A phenylalanine, its aromatic ring surrounded by binder side chains, was the landmark of this site on the flagellar protein FlgN from Opitutae bacterium. The structures and binding effects described here, however believable, were computed and never measured.

Target sequence: MSIEPKDFEFFLNALETHENLLHAETQAIAAKHLDTIESILEKKDESLRLLLEAKDLLGEDPTKNKSADKLIDRVIELQKRNAELFKKLVDRQTAKENSEGKIDLKPIDQRLKKAYSKSTYDSNSRLNF

Starting binder, an 86-residue minibinder: RRRRRRRRARRMLRRLRRAARRVREQAAGDEEGSDQVDAIEQMAESVLTAVEEEDDPGIVVRLIRFVASWLLLILLRSAFRRRRAR

Backbone model:
Amino acid sequence: MSIEPKDFEFFLNALETHENLLHAETQAIAAKHLDTIESILEKKDESLRLLLEAKDLLGEDPTKNKSADKLIDRVIELQKRNAELFKKLVDRQTAKENSEGKIDLKPIDQRLKKAYSKSTYDSNSRLNF
Amino acid sequence: RRRRRRRRARRMLRRLRRAARRVREQAAGDEEGSDQVDAIEQMAESVLTAVEEEDDPGIVVRLIRFVASWLLLILLRSAFRRRRAR
Repeated sequence: MSIEPKDFEFFLNALETHENLLHAETQAIAAKHLDTIESILEKKDESLRLLLEAKDLLGEDPTKNKSADKLIDRVIELQKRNAELFKKLVDRQTAKENSEGKIDLKPIDQRLKKAYSKSTYDSNSRLNF
Repeated sequence: RRRRRRRRARRMLRRLRRAARRVREQAAGDEEGSDQVDAIEQMAESVLTAVEEEDDPGIVVRLIRFVASWLLLILLRSAFRRRRAR
């Protein structure tokens, strides 16, 4: 019994969409643009949902296809790299806070940060891992 | 507010580590999968340090989401590889 071509195309398209998000994410991390990173994280959550649905529809192992196997591995390596890059950003921020002491690090530009933090972080409260 | 978000970050991280153990069981006999889960567990341990030291727990929640996405992709790949258990 073979995989239907429509389901396989859906799976490949979902993988390529996810890969494109990961490339945009790498750039957003390098630019340290936290609002863009949050937007991409939301799109990645939906993309992962669709990817898991596409995988369930296949029923068979798509890695027998050489192109799909390479694409899945590339997507995993991109996600690993982005996680490592973002961790470095967090570590660098933590080291800066520690060298400035325990004192409140509230920046003077509080209006912009509070507005973005409030709307962005709270919208992700429904993630269950 | 900060304490509540920190408790949530700890809860999310604990669920991530529990999910990583399940993925390791599925990846038994798959060296690439096991190496990836090892790397995830190492990063999760260092993220636990960030949960305690970082003043803004929201950025730590984002970091946990990066690692969770990584784990889900590994889980997706491991479900495709049925060669390990014969």

That landmark was the target's Phe86. The binder's third helix met it and ran on past the target's Gln79 and Ile76, with the second helix alongside. Each mutant was made from the running best, initially the starting design, and compared with it.

## Mutant 1

M12I/D56Q scored far below the starting design. Met12, in the binder's first helix, had rested against the target's Phe129, a contact the shorter, branched isoleucine did not keep. Loop position 56 had no lasting partner before or after. Lost packing may have contributed, though neither swap was tested alone.

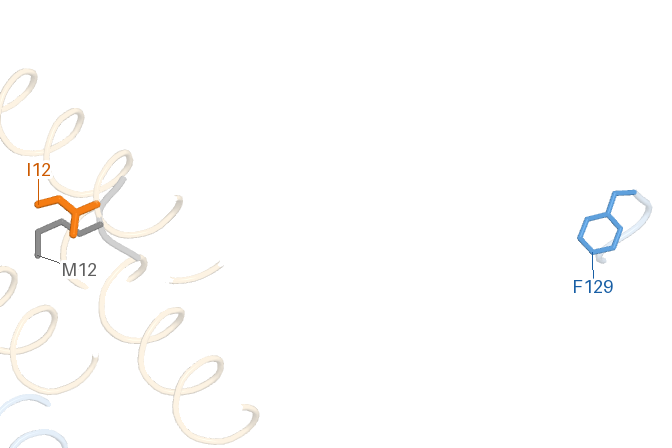
M12I near the target's Phe129, with the old side chain gray, the new one orange and target residues blue, as in all close-ups. Each close-up shows one of several predicted models, with close polar atoms joined by dashes; the text goes by what most predictions agree on, which may be fewer bonds.

## Mutant 2

For S69Q/W70F/F80D, the predicted effect was strongly negative. In the third helix, Gln69 gained hydrogen bonds to the target's Lys44, Asp45 and Leu41 backbone, while Phe70 still lay against target Gln79 and Lys80. Binder Phe80, however, had nestled among the target's Phe11, Lys55, Asp61 and Pro62, and aspartate held none of them. The pose shifted, plausibly in part because a small charged group could not replace that ring.

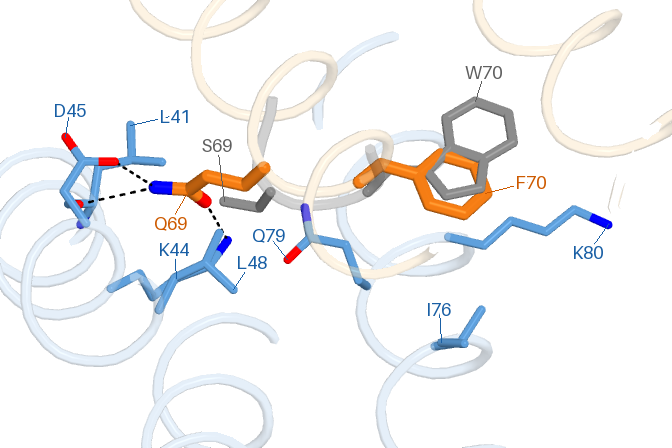
S69Q/W70F near target Leu41, Lys44, Asp45, Gln79 and Lys80, with the old binder laid onto the new pose.

## Mutant 3

S46A/L76W/R77L was much less likely to bind, by the model, and no reliable pose emerged. Binder Ser46 had only grazed the target's Lys87. Leu76 had fitted against target Leu51, Leu52 and Lys55, and Arg77 had paired with target Asp73. Tryptophan may have been too bulky for the leucine's place, but there were no new contacts to confirm this.

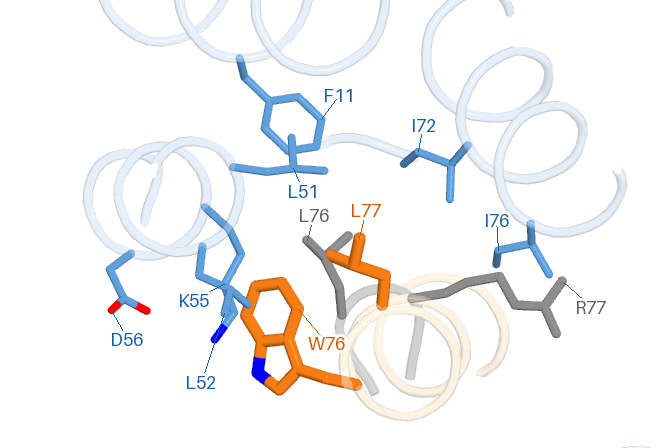
L76W/R77L laid onto the earlier design's pose, near target Leu51, Leu52, Lys55, Ile72 and Ile76.

## Mutant 4

E53L/E54I scored above the starting design and became the running best. At the end of the binder's second helix, Leu53 made only glancing contact, like the glutamate before it. In the adjoining loop, Ile54 traded a hydrogen bond to the target's Thr94 for nonpolar contact with it. Binder Glu54 and Asp55 had both sat near target Glu97, and those like-charge encounters disappeared, so reduced repulsion was a reasonable explanation.

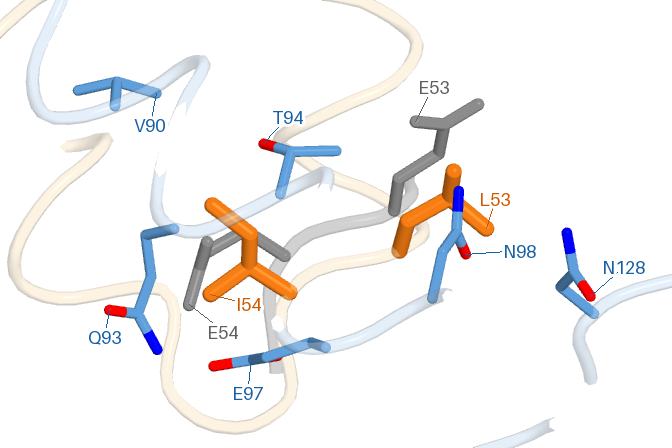
E53L/E54I beside target Gln93, Thr94, Glu97 and Asn98.

## Mutant 5

The predicted effect of Q36H/W70F was negative, and by a wide margin. His36, in the second helix, leaned on the target's Ile76 in place of glutamine's hydrogen bond to target Glu77. Phe70 kept tryptophan's partners, but the pose moved and binder Arg81 lost its salt bridge to target Asp73. The contacts did not reveal which swap was responsible.

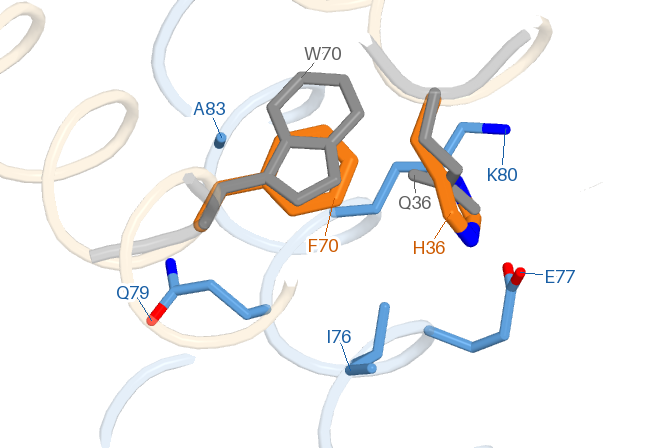
Q36H/W70F near target Ile76, Glu77, Gln79 and Lys80.

## Mutant 6

Q36H/L63Y/S69Q scored about level with the running best, which stayed in place. His36 again met the target's Ile76, and Gln69 again bonded to target Lys44, Asp45 and the Leu41 backbone. In the third helix, Tyr63 covered the same target residues as leucine: Phe86, Lys87 and Val90. Since His36 and Gln69 were tolerated here, suspicion for the earlier losses moved toward W70F and F80D.

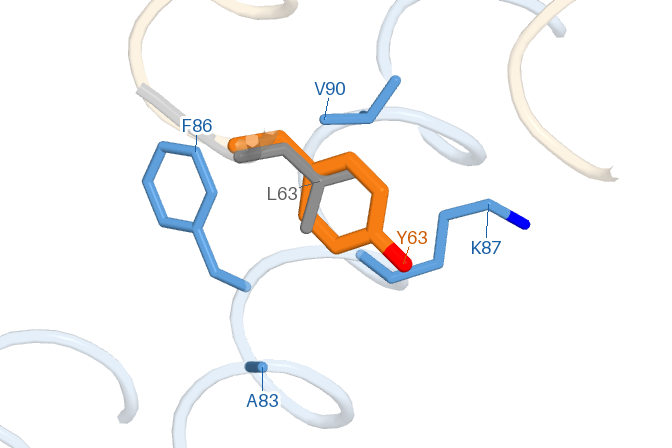
L63Y against target Phe86, Lys87 and Val90.

## Mutant 7

By the model, M43H/W70F/L76I was far less likely to bind, and it had no dependable pose. Met43, in the second helix, had lain across the target's Ala83, Glu84 and Lys87, a surface that a more polar, less flexible histidine might fit poorly. The other swaps shrank the ring facing target Gln79 and reshaped the side chain facing target Leu51. Any of them could have mattered.

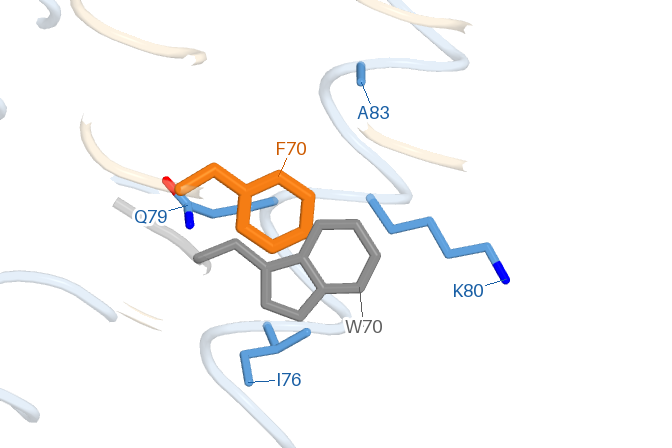
W70F near target Ile76, Gln79, Lys80 and Ala83.

## Mutant 8

V60S/L63Y/R65A fell far below the running best in score. Binder Arg65 had formed salt bridges with the target's Glu38 and Asp45 while lying against Leu41, and alanine offered neither the charge nor the reach. Ser60 lost valine's faint touch on target Val90, Tyr63 also left that residue, and the pose shifted. With Tyr63 tolerated in mutant 6, the missing arginine seemed the likeliest cause.

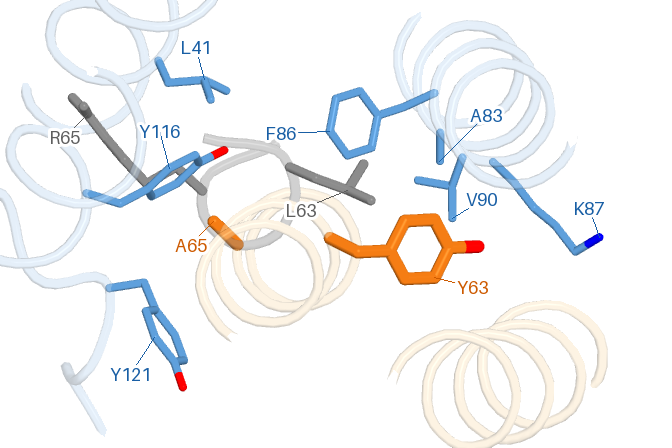
L63Y/R65A near target Leu41, Phe86, Lys87 and Val90.

## Mutant 9

A50L/L63V had a large negative predicted effect, leaving no trustworthy pose. Ala50, in the second helix, had just brushed the target's Val90 and Thr94. Leucine there may have fitted the partly polar surroundings poorly, or valine at binder position 63 may have been too short to cover target Phe86.

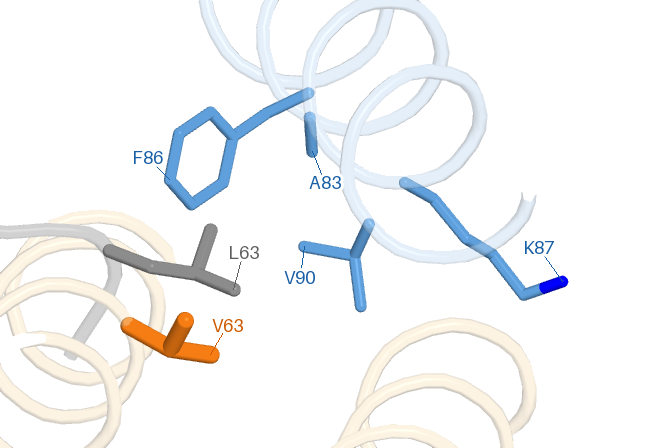
L63V near target Ala83, Phe86, Lys87 and Val90.

## Mutant 10

With S69A/L76T, the binder scored well below the running best. Ala69 touched the target's Leu48 instead of Gln79. Thr76 lost target Leu51 and scarcely reached Lys55, and in the shifted pose binder Phe80 came away from target Phe11 and Lys55. A small polar side chain at position 76 probably loosened this end of the helix.

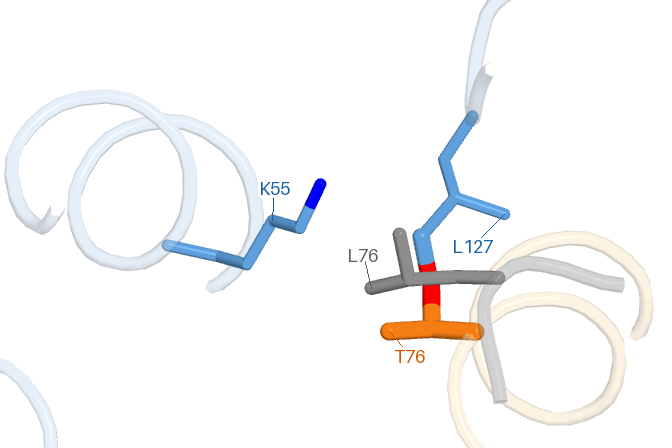
L76T near target Lys55 and Leu127, with the old binder laid onto the new pose.

## Mutant 11

The predicted effect of R62K/R83K was roughly neutral, and the running best was kept. Binder Lys62 preserved arginine's salt bridge to the target's Glu38 and its contact with Leu41 and Phe86, suggesting that a long chain with a positive tip sufficed. Near the end of the same helix, Lys83 avoided arginine's close approach to target Lys55, without evident benefit.

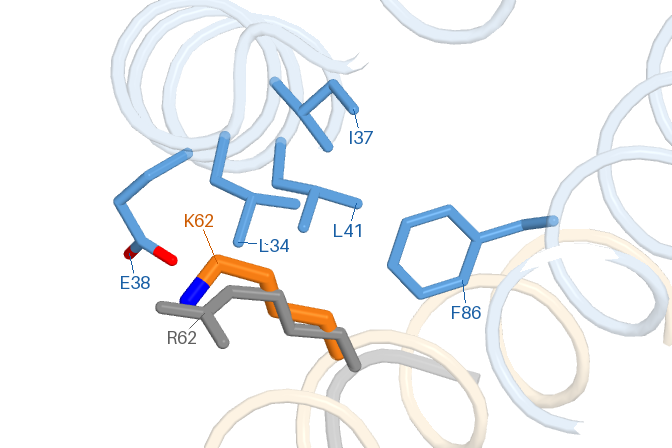
R62K among target Glu38, Leu41 and Phe86.

## Mutant 12

R65Y/R77Y left the binder much less likely to bind, by the model. In a different pose, Tyr65 lay against the target's Glu38, Leu41 and Phe86, and Tyr77 against target Ile76 and Phe129. The arginines' salt bridges to target Glu38, Asp45 and Asp73 were gone. As in mutant 8, losing the charge at binder position 65 may have been costly.

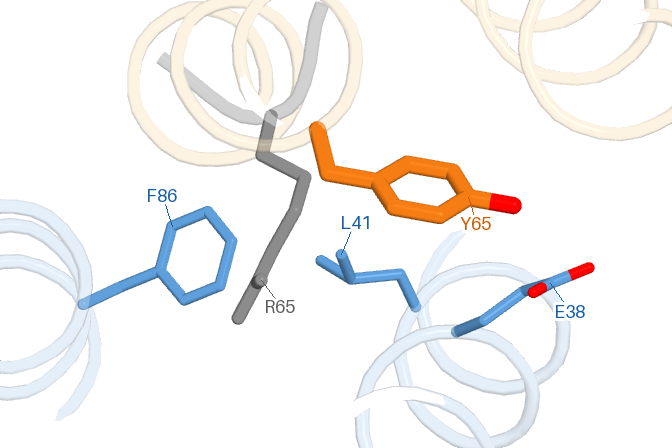
R65Y near target Glu38, Leu41 and Phe86, with the old binder laid onto the new pose.

## Mutant 13

I59A/R77Y scored far lower than the running best and could not be placed with confidence. Ile59, early in the third helix, had covered the target's Phe86 and Val90, which alanine was probably too small to do. Tyr77 again removed the charge facing target Asp73, so the blame could not be divided.

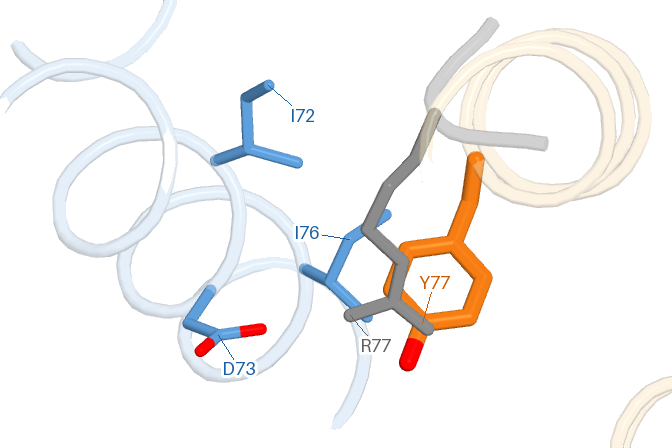
R77Y near target Ile72, Asp73 and Ile76.

## Mutant 14

For Q36N/L73F/R84Q, the predicted effect was sharply negative. The shorter Asn36 lost the hydrogen bond to the target's Glu77, and Gln84 gave up a salt bridge to target Asp61 and a hydrogen bond to Thr63. Midway along the third helix, Phe73 reached target Leu51 but left Ile76 and Gln79. Binder Phe66 also lost its backbone hydrogen bond to Gln79, hinting that the larger ring had disturbed the helix's seating.

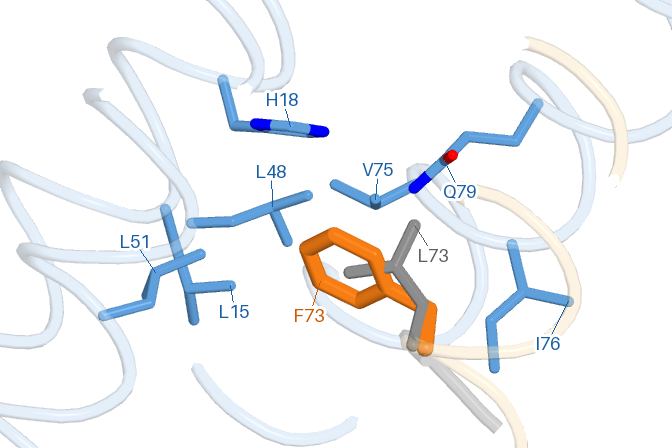
L73F among target His18, Leu48, Leu51, Val75, Ile76 and Gln79.

## Mutant 15

Q36H/A50Q/S69Q was more likely to bind, by the model, and became the running best. His36 rested on the target's Ile76 and Lys80 while keeping the hydrogen bond to Glu77. Gln50 reached target Asp91 and Thr94, hydrogen bonding where alanine had hardly made contact. Gln69 bonded to target Lys44, Asp45 and the Leu41 backbone, and lay against Leu48.

Mutant 6 had shared His36 and Gln69 without gaining, which pointed toward Gln50's amide, although that mutant had also carried L63Y.

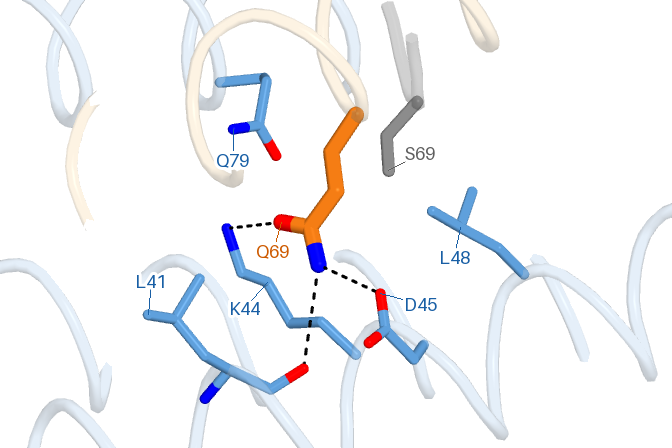
S69Q among target Leu41, Lys44, Asp45, Leu48 and Gln79.

## Mutant 16

R77L/R86Q scored about the same as the running best and was not carried forward. Binder Leu77 lost the salt bridge to the target's Asp73 but stayed against Ile72 and Ile76, while the binder's last residue remained without a steady partner. Nonpolar contact therefore seemed sufficient at position 77, making L76W the stronger suspect in mutant 3.

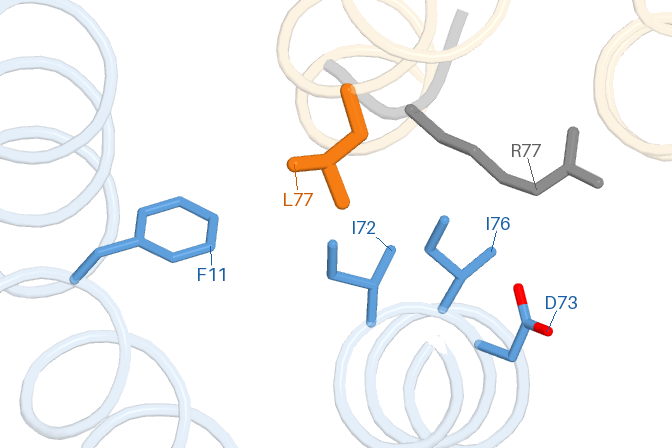
R77L beside target Ile72, Asp73 and Ile76.

## Mutant 17

The predicted effect of D56N/I59L/W70F was negative. Asn56 only skimmed the target's Glu97. Leu59 met target Leu34 and Gln93 instead of Phe86 and Val90, and Phe70 lacked tryptophan's contact with target Ala83. Either loss of packing could have explained the decline.

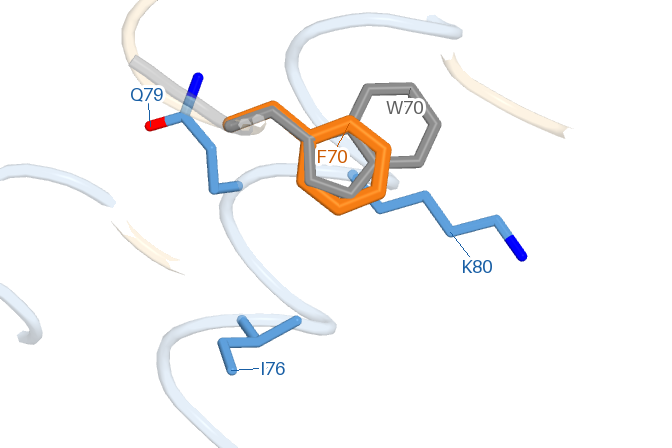
W70F near target Ile76, Gln79 and Lys80, with the old binder laid onto the new pose.

## What the target favored

The best design overall was mutant 15, carrying Q36H/A50Q/E53L/E54I/S69Q. It scored above the starting design, with a confidently predicted interface.

Final binder: RRRRRRRRARRMLRRLRRAARRVREQAAGDEEGSDHVDAIEQMAESVLTQVELIDDPGIVVRLIRFVAQWLLLILLRSAFRRRRAR

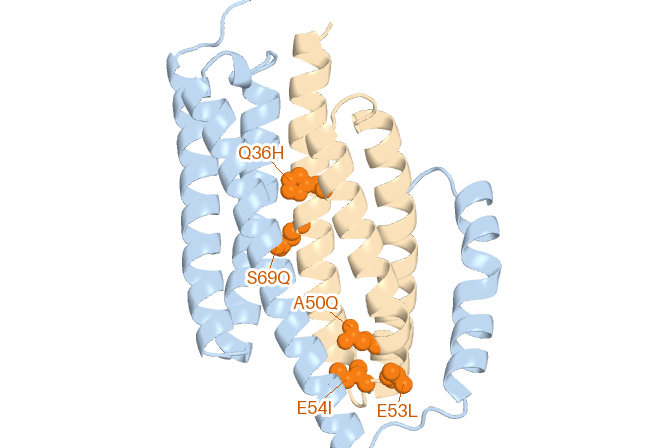
The final complex, with the target pale blue, the binder pale orange and side chains that differ from the start shown as orange spheres.

The predictions favored a well-fitted nonpolar face on the binder's third helix. Ile59, Leu63 and Phe66 surrounded the target's Phe86, Trp70 and Leu73 met target Gln79, Leu76 met target Leu51, and Phe80 met target Phe11 and Pro62. Binder position 63 tolerated tyrosine in one combination, and position 77 took leucine as well as arginine.

Around that face, the predictions favored long polar side chains: arginine or lysine at binder position 62 and arginine at 65, facing the target's acidic Glu38 and Asp45. Glutamines at 50 and 69, together with histidine at 36, supplied hydrogen bonds in the best combination, and uncharged residues at 53 and 54 suited the neighborhood of target Glu97.

The predictions argued against acidic side chains in that neighborhood, removing binder Arg65, or replacing Ile59, Trp70 or Leu76. Every mutant altering one of those four residues scored lower, though always alongside other swaps, and even a similar hydrophobic side chain could not be assumed to fit.